The target is a DUF4398 domain-containing protein from Sulfurimonas sp.

Target sequence: MKKNIINGAVIGLMLLGLTECAGSSADNKEQLAALEHGYRAIQMMKNPDKEVQLAAVNKSYYAIQYIKNPDKEVQLAAVEQSYHAIRYIKNPDKEAQLAAVKQSYQIIQDIKNPDKDVQMAAVKNSHYAIRYIENPDVEVVKLAQKIMLEGN

Starting binder sequence: QSSAEAAADDRAMRILKQILREFRGSLSVGVSRAILDLLIFFERRERRRRRLENGEEDDDDDDDDD

Predicted complex (target, then binder):
């Protein structure tokens, strides 16, 4: 009797482990269902996993402001929906910065300390971007000059 | 009035572009940046004049294309 209970408990713990993984999937299912009522539902969620984060951002890029430390994939999902998303990302990944400035050069003014590659991407989009770069790299200034002289 | 402003702006832009062409390798980054800022200012003023001539409203603030 006790041996059978112990074996059942061990099997039960193993099944509970699998059920907890399935329960985590079931918890995501409830969270995903809540998002059907609006992306702001993520604000009330405790540590949503990446699947839920992506679902919320895909509903609205505004959801990213409620996500702690979003990884590159989540950042890109938001920025690809709208370059305005970069404003809500603390310390955005370089790839997200590049994606945003390629959509609109003006958004570089909302990027803190952009590196040379981000500056170059913005100026390639429009030489007007140079106005928003506080201490431009010399190569970036040269590109803006080239565009100014050749296009006009 | 507006025509005179446009002509003066065109002359200023030609002079600034000539400076960039002739002294490209000699200008500091700071001086080059200042010339670019002036050229962009004149380009935006010209764009604004063209929009107004085409009957568009003057509510587009080029300084902050938010």
């Amino acid at each position: 009797m006790k041996k059978n209970i112990i074996n059942g408990a061990v099997i039960g713990l193993m099944l509970l482990g699998l059920t907890e993984c399935a329960g985590s999937s079931a918890d995501n299912k409830e969270q995903l269902a809540a998002l059907e009522h609006g992306y702001r539902a993520i604000q009330m969620m405790k540590n949503p996993d990446k699947e839920v984060q992506l679902a919320a951002v895909n509903k609205s890029y505004y959801a990213i402001q409620y996500i702690k430390n979003p990884d590159k994939e989540v950042q890109l999902a938001a920025v690809e929906q709208s370059y305005h998303a970069i404003r809500y990302i603390k310390n955005p990944d370089k790839e997200a910065q590049l994606a945003a400035v390629k959509q609109s050069y003006q958004i570089i003014q909302d990027i803190k300390n952009p590196d040379k590659d981000v500056q170059m991407a913005a100026v390639k989009n429009s030489h007007y971007a140079i106005r928003y770069i506080e201490n431009p790299d010399v190569e970036v200034v040269k590109l803006a000059q080239k565009i100014m002289l050749e296009g006009n | 009035q507006s025509s005179a402003e446009a002509a003066a702006d065109d002359r200023a832009m030609r002079i600034l572009k000539q400076i960039l062409r002739e002294f490209r390798g000699s200008l500091s980054v700071g001086v080059s940046r200042a010339i670019l800022d002036l050229l962009i200012f004149f380009e935006r003023r010209e764009r604004r004049r063209r929009r107004l001539e085409n009957g568009e409203e003057d509510d587009d603030d080029d300084d902050d294309d938010d």

All structures and binding effects described here were computed rather than measured.

## Variant 1

Changing the binder's L to Y at position 20 and L to M at position 39 gave a large predicted loss. In the parent sequence, L20 on the first helix lay against target Q145 and L149, and L39 on the second met target M148. The variant could not be placed reliably. Methionine is a mild substitute for leucine, so the bulkier, more polar tyrosine seemed the likelier culprit.

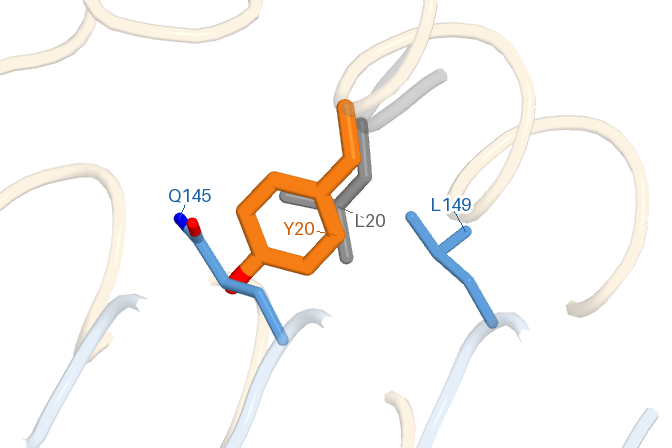
L to Y at position 20 beside target Q145 and L149, with old side chains gray, new ones orange and target residues blue. Throughout, dashed lines are the polar contacts of just the one model drawn; a bond that most other predictions lack is treated as absent in the text.

## Variant 2

Predicted affinity fell sharply with S to T at position 32, D to G at position 37 and I to R at position 40. Binder S32 had hydrogen-bonded to target Q145, D37 had grazed R131, and I40 had rested on H127, Y128 and R131. No dependable pose emerged. Arginine may have been repelled by target R131, and glycine may have weakened the helix.

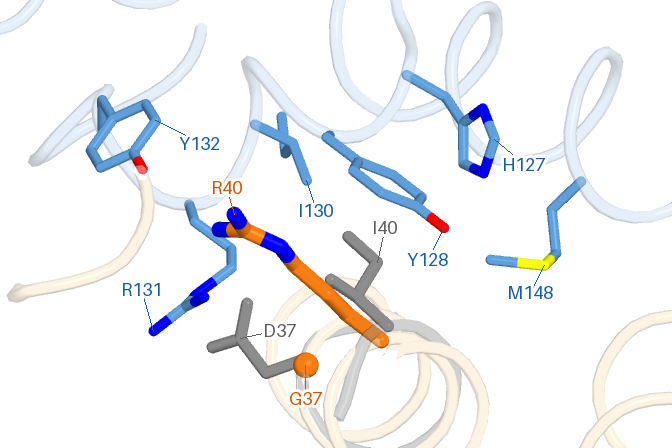
I to R at position 40 and D to G at position 37, overlaid on the parent pose near target H127, Y128 and R131.

## Variant 3

V to I at position 29, S to Y at position 32 and R to G at position 44 produced a large predicted loss. Binder V29 had touched target V138, S32 had bonded to Q145, and R44 had leaned on Y128 and R131. The new pose was uncertain, but tyrosine plausibly overfilled the serine's space, while glycine offered no side chain for packing.

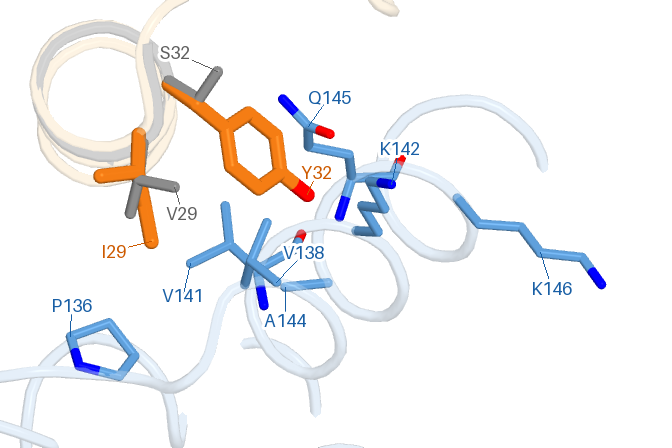
S to Y at position 32 and V to I at position 29, overlaid on the parent pose near target V138 and Q145.

## Variant 4

With L to R at position 20 and R to Y at position 47, predicted affinity decreased steeply. The model found no convincing arrangement. Binder R47 had only brushed target Y128, so I suspected position 20, where a charge replaced the hydrophobic partner of target L149.

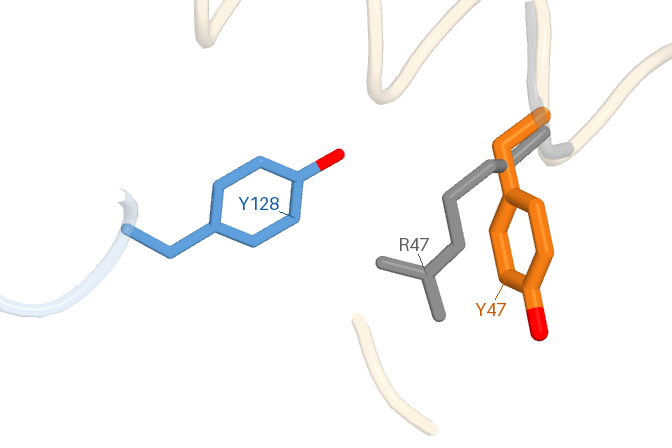
R to Y at position 47, overlaid on the parent pose beside target Y128.

## Variant 5

D to A at position 63 and D to L at position 66 left predicted affinity about the same, and neither was kept. Both lay in the binder's acidic tail. A63 lost the aspartate's faint contact with target Y132, and position 66 had no lasting partner before or after, so little appeared to be at stake.

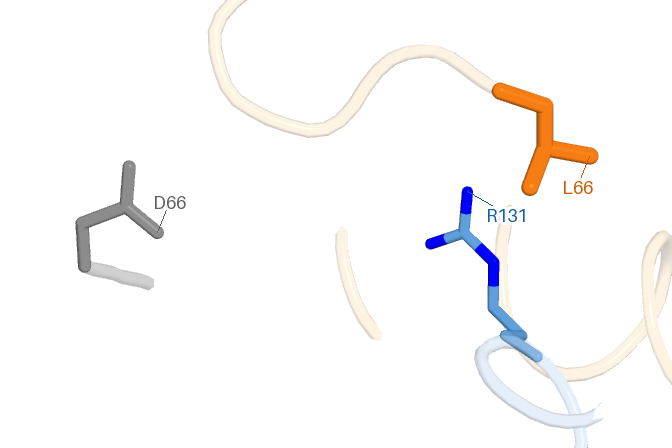
D to L at position 66 with target R131, the old binder overlaid on the new pose.

## Variant 6

A large predicted loss followed L to N at position 20, V to L at position 29 and L to Q at position 36. Binder L36 had nestled against target A144, Q145 and M148, with L20 meeting L149 and V29 meeting V138. The variant's placement was unresolved. Polar amides probably made poor replacements for leucines on this largely hydrophobic surface.

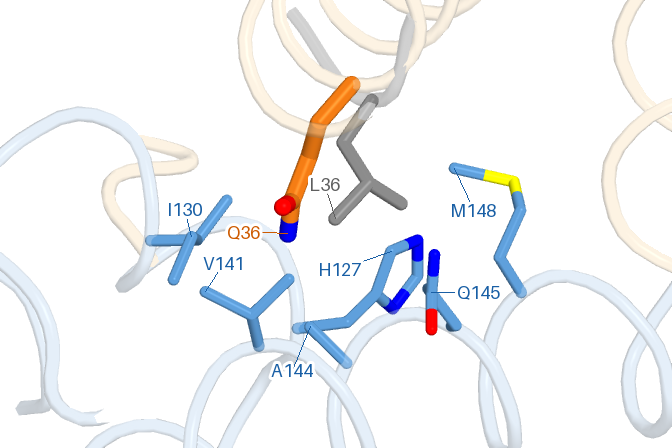
L to Q at position 36, overlaid on the parent pose near target A144, Q145 and M148.

## Variant 7

Combining K to D at position 17, E to F at position 43 and R to I at position 44 greatly decreased predicted affinity. Binder K17 had lain along target L149, E43 had hydrogen-bonded to H127 and Y128, and R44 had contacted Y128 and R131. Phenylalanine cannot make the glutamate's bonds, a plausible cause, although no trustworthy pose was available to check.

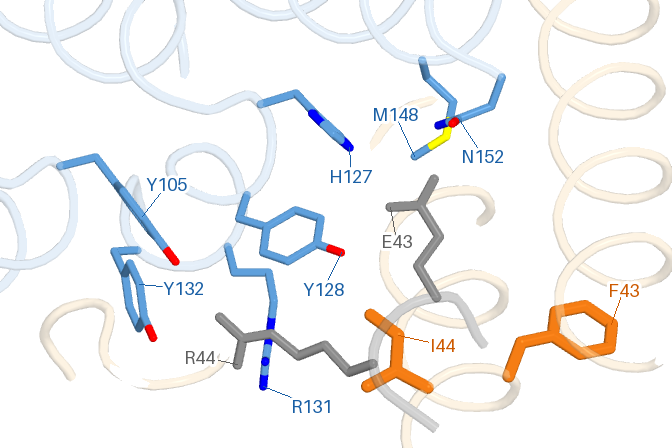
E to F at position 43 and R to I at position 44, overlaid on the parent pose near target H127, Y128 and R131.

## Variant 8

L to Y at position 39 and D to Y at position 63 made little difference to predicted affinity and were not retained. The pose shifted. Binder Y39 still met target M148, while Y63 reached a new patch around Y83, R87 and I107, hydrogen-bonding to Q109, D110 and the Q106 backbone. However, binder L36 lost target Q145 and binder E43 lost M148, so the gains may have been offset.

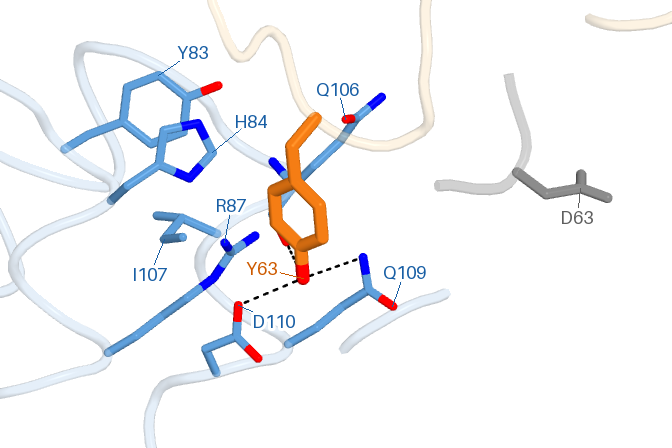
D to Y at position 63 near target Y83, R87, Q106, Q109 and D110, the old binder overlaid on the new pose.

## Variant 9

Predicted affinity dropped heavily after R to L at position 33, L to H at position 36 and E to D at position 43. Binder R33 had hydrogen-bonded to the backbone of target I130, R131 and I133, which a leucine side chain cannot do. The pose was indeterminate, but histidine may also have suited target M148 poorly, and aspartate may have fallen short of H127 and Y128.

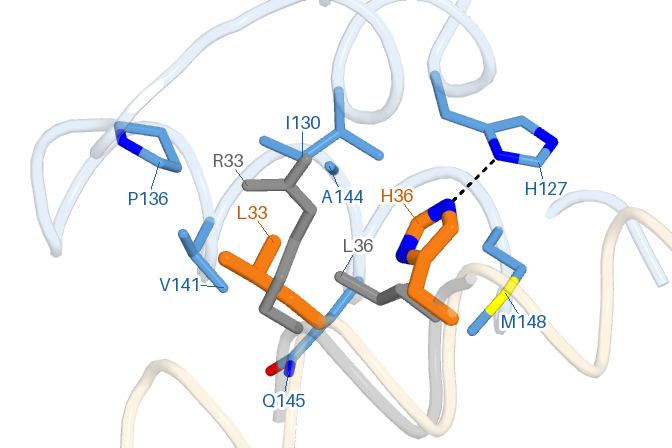
L to H at position 36 and R to L at position 33 near target I130, A144, Q145 and M148.

## Variant 10

L to M at position 20, R to G at position 33 and R to Y at position 44 gave a predicted loss, again without a reliable pose. Methionine and tyrosine could in principle preserve the old packing against target L149 and Y128, respectively. Glycine removed the side chain that gripped the target backbone, which seemed the likeliest explanation.

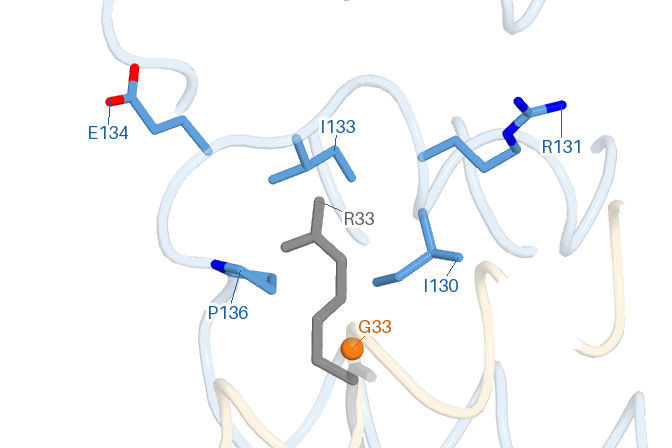
R to G at position 33 beside target I130, R131 and I133.

## Variant 11

The changes L to Q at position 39, E to R at position 43 and D to N at position 65 brought a large predicted loss. The binder could not be positioned with confidence. Its D65 had only skimmed the target, so the trouble more likely came from adding polarity beside target M148 or reversing the charge facing H127 and Y128.

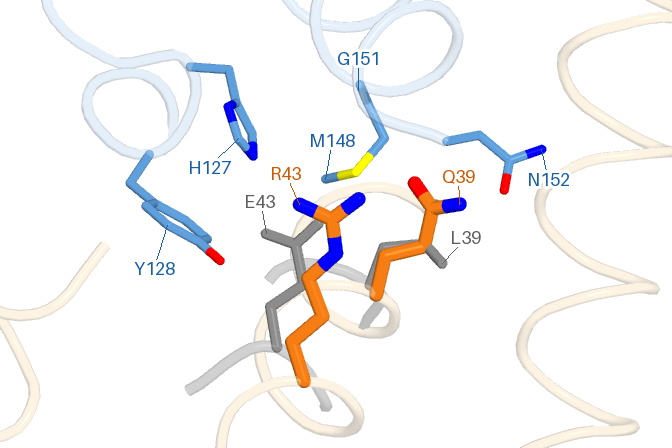
E to R at position 43 and L to Q at position 39 near target H127, Y128 and M148.

## Variant 12

F to R at position 41 and D to P at position 58 gave a predicted gain, and this variant became the parent sequence. Neither old residue had a steady partner, nor did P58, and R41 sat near the like charge of target R131. Those contacts did not explain the gain. It may have been indirect, since binder D37 formed a salt bridge with target R131 and binder D61 a hydrogen bond to Q106.

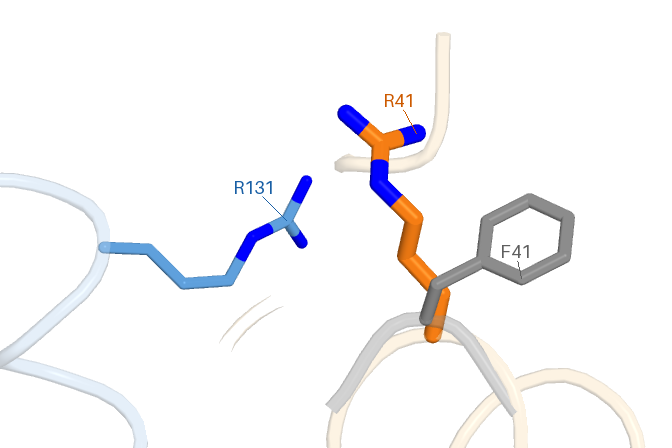
F to R at position 41 beside target R131.

## Variant 13

Predicted affinity increased with I to V at position 40 and E to R at position 46, and both were carried forward. The smaller binder V40 gave up target H127 but kept Y128 and R131. R46 just reached target N152, where the glutamate had lacked a partner. Binder D37 now also lay against target R131, perhaps because valine allowed a closer fit.

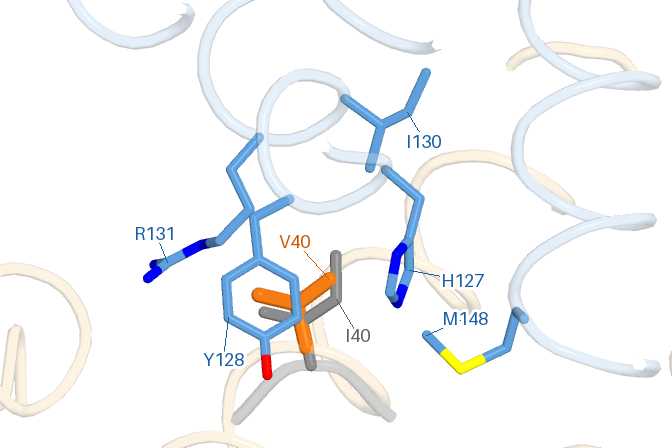
I to V at position 40 near target H127, Y128 and R131.

## Variant 14

L to Y at position 20 and L to Y at position 36 caused a large predicted loss. Binder L20 had covered target Q145 and L149, while L36 sat among I130, A144, Q145 and M148. No credible pose remained, and I inferred that one or both sites were too tight for an aromatic ring.

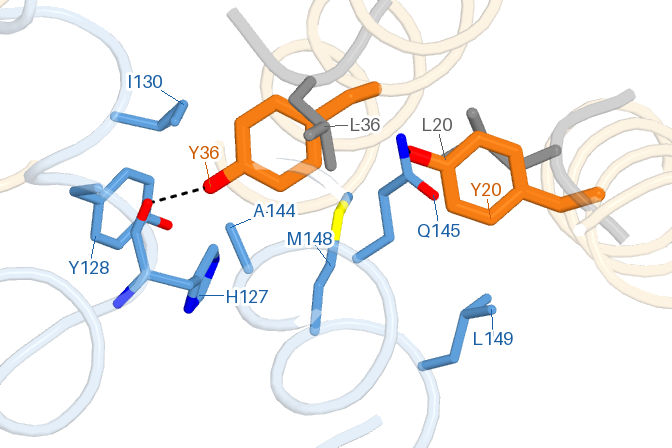
L to Y at positions 36 and 20 near target I130, A144, Q145, M148 and L149.

## Variant 15

With L to K at position 36 and D to V at position 61, predicted affinity decreased markedly and the pose became unreliable. Lysine probably brought an unpaired charge into the hollow by target I130 and M148. Valine also could not replace binder D61's hydrogen bond to target Y105.

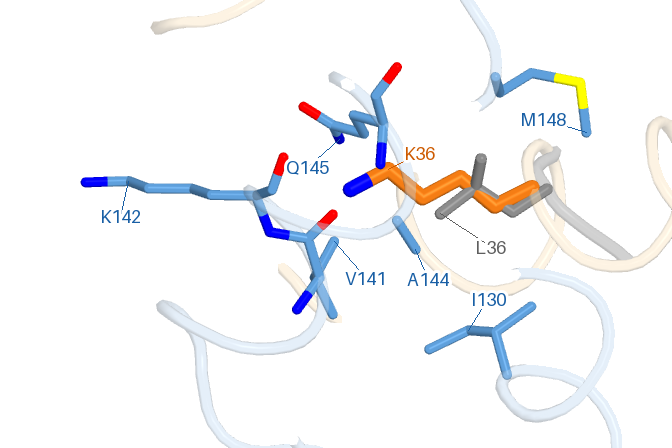
L to K at position 36, overlaid on the parent pose near target I130, A144 and M148.

## Variant 16

D to V at position 37, R to I at position 44 and D to P at position 60 yielded a predicted gain, making this the new parent sequence. Binder V37 traded the salt bridge for packing against target I130 and R131. I44 lost the arginine's hydrogen bonds to target Y105 and Y132 but lay against Y128 and R131, without the repulsion. P60 lost a faint contact with target Q106. The gain plausibly reflected hydrophobic cover for the aliphatic stem of R131. Since I44 also appeared in variant 7, that loss probably depended on the surrounding sequence.

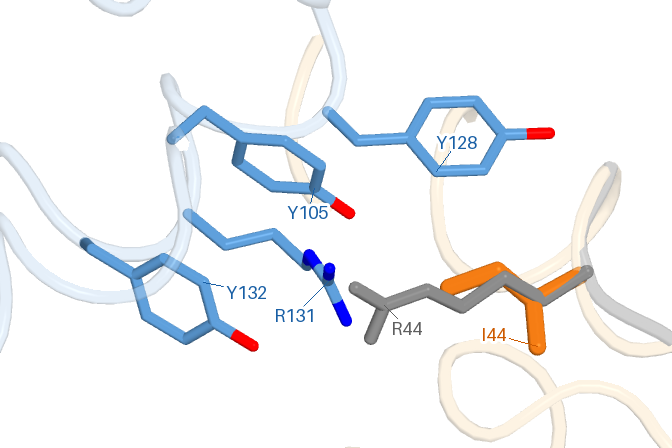
R to I at position 44 near target Y105, Y128, R131 and Y132.

## Variant 17

R to K at position 47 and R to E at position 50 had essentially no predicted effect, and the parent sequence stood. Binder K47 kept the arginine's hydrogen bond to target Y128 but not its packing, and position 50 remained unengaged. Binder E43 lost its bond to target Y128 and its contact with M148, apparently at little cost.

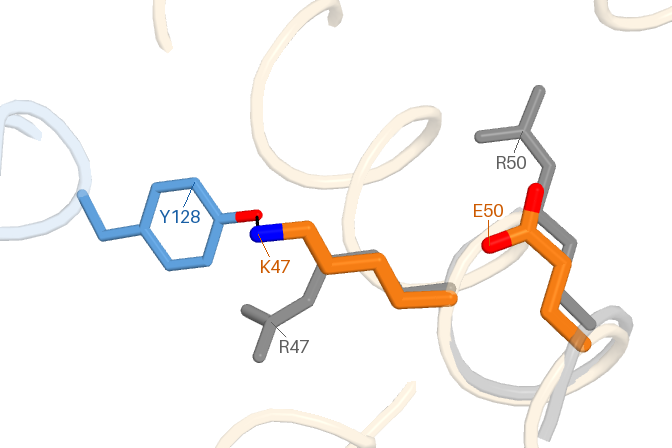
R to K at position 47 and R to E at position 50, with target Y128.

## Variant 18

Predicted affinity held roughly steady with R to K at position 47, D to S at position 59 and D to A at position 63, so none was adopted. Binder K47 again bonded to target Y128, suggesting that either basic residue served. The tail positions had no stable partners before or after.

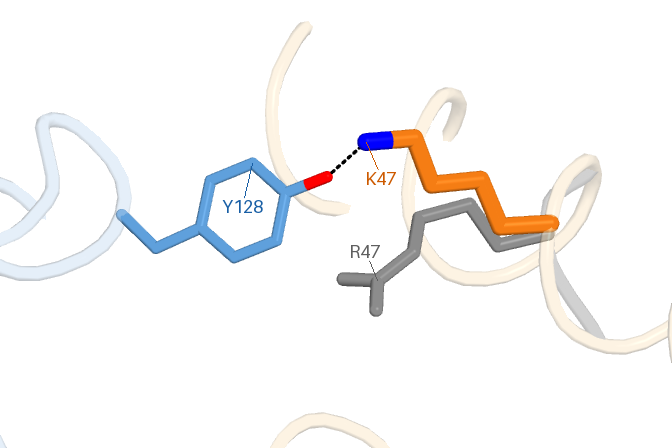
R to K at position 47 beside target Y128.

## What the predictions favor

The best design was variant 16, which included the changes from variants 12 and 13 and showed a large predicted gain over the start.

Its sequence: QSSAEAAADDRAMRILKQILREFRGSLSVGVSRAILVLLVRFEIRRRRRRRLENGEEPDPDDDDDD

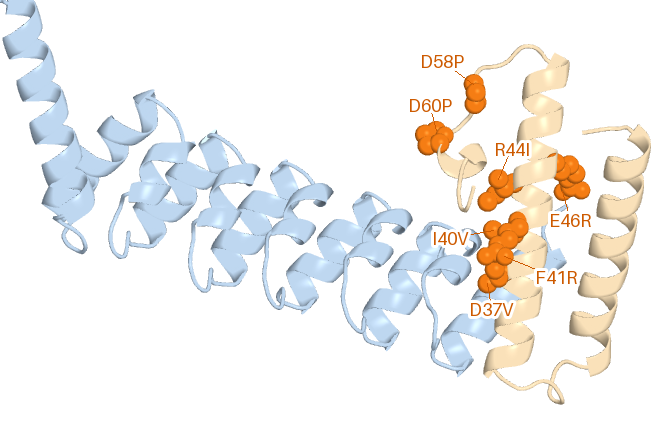
The final complex, with the target pale blue, the binder pale orange and side chains that differ from the start as orange spheres.

The predictions favored leucine at binder positions 20 and 36, against the target surface formed by I130, A144, Q145, M148 and L149, flanked by binder K17, R21, V29 and L39. They also favored arginine at 33 to hold the target backbone at I130, R131 and I133, and glutamate at 43 to bond to H127 and Y128. Every variant altering 20, 33, 36 or 43 gave a predicted loss, though always alongside other changes.

Around target Y128 and R131, the favored design placed branched hydrophobic side chains at binder positions 37, 40 and 44, with arginine or lysine at 47. Its R46 bonded to the backbone of target N152. In the tail, binder D61 bonded to target Y105 and Q106 and binder D64 paired with R131, while several other positions tolerated substitution. The predictions argued against aromatic, polar or charged residues at 20 and 36, glycine along the contacting helix, and giving up the hydrogen bonds from 33 and 43.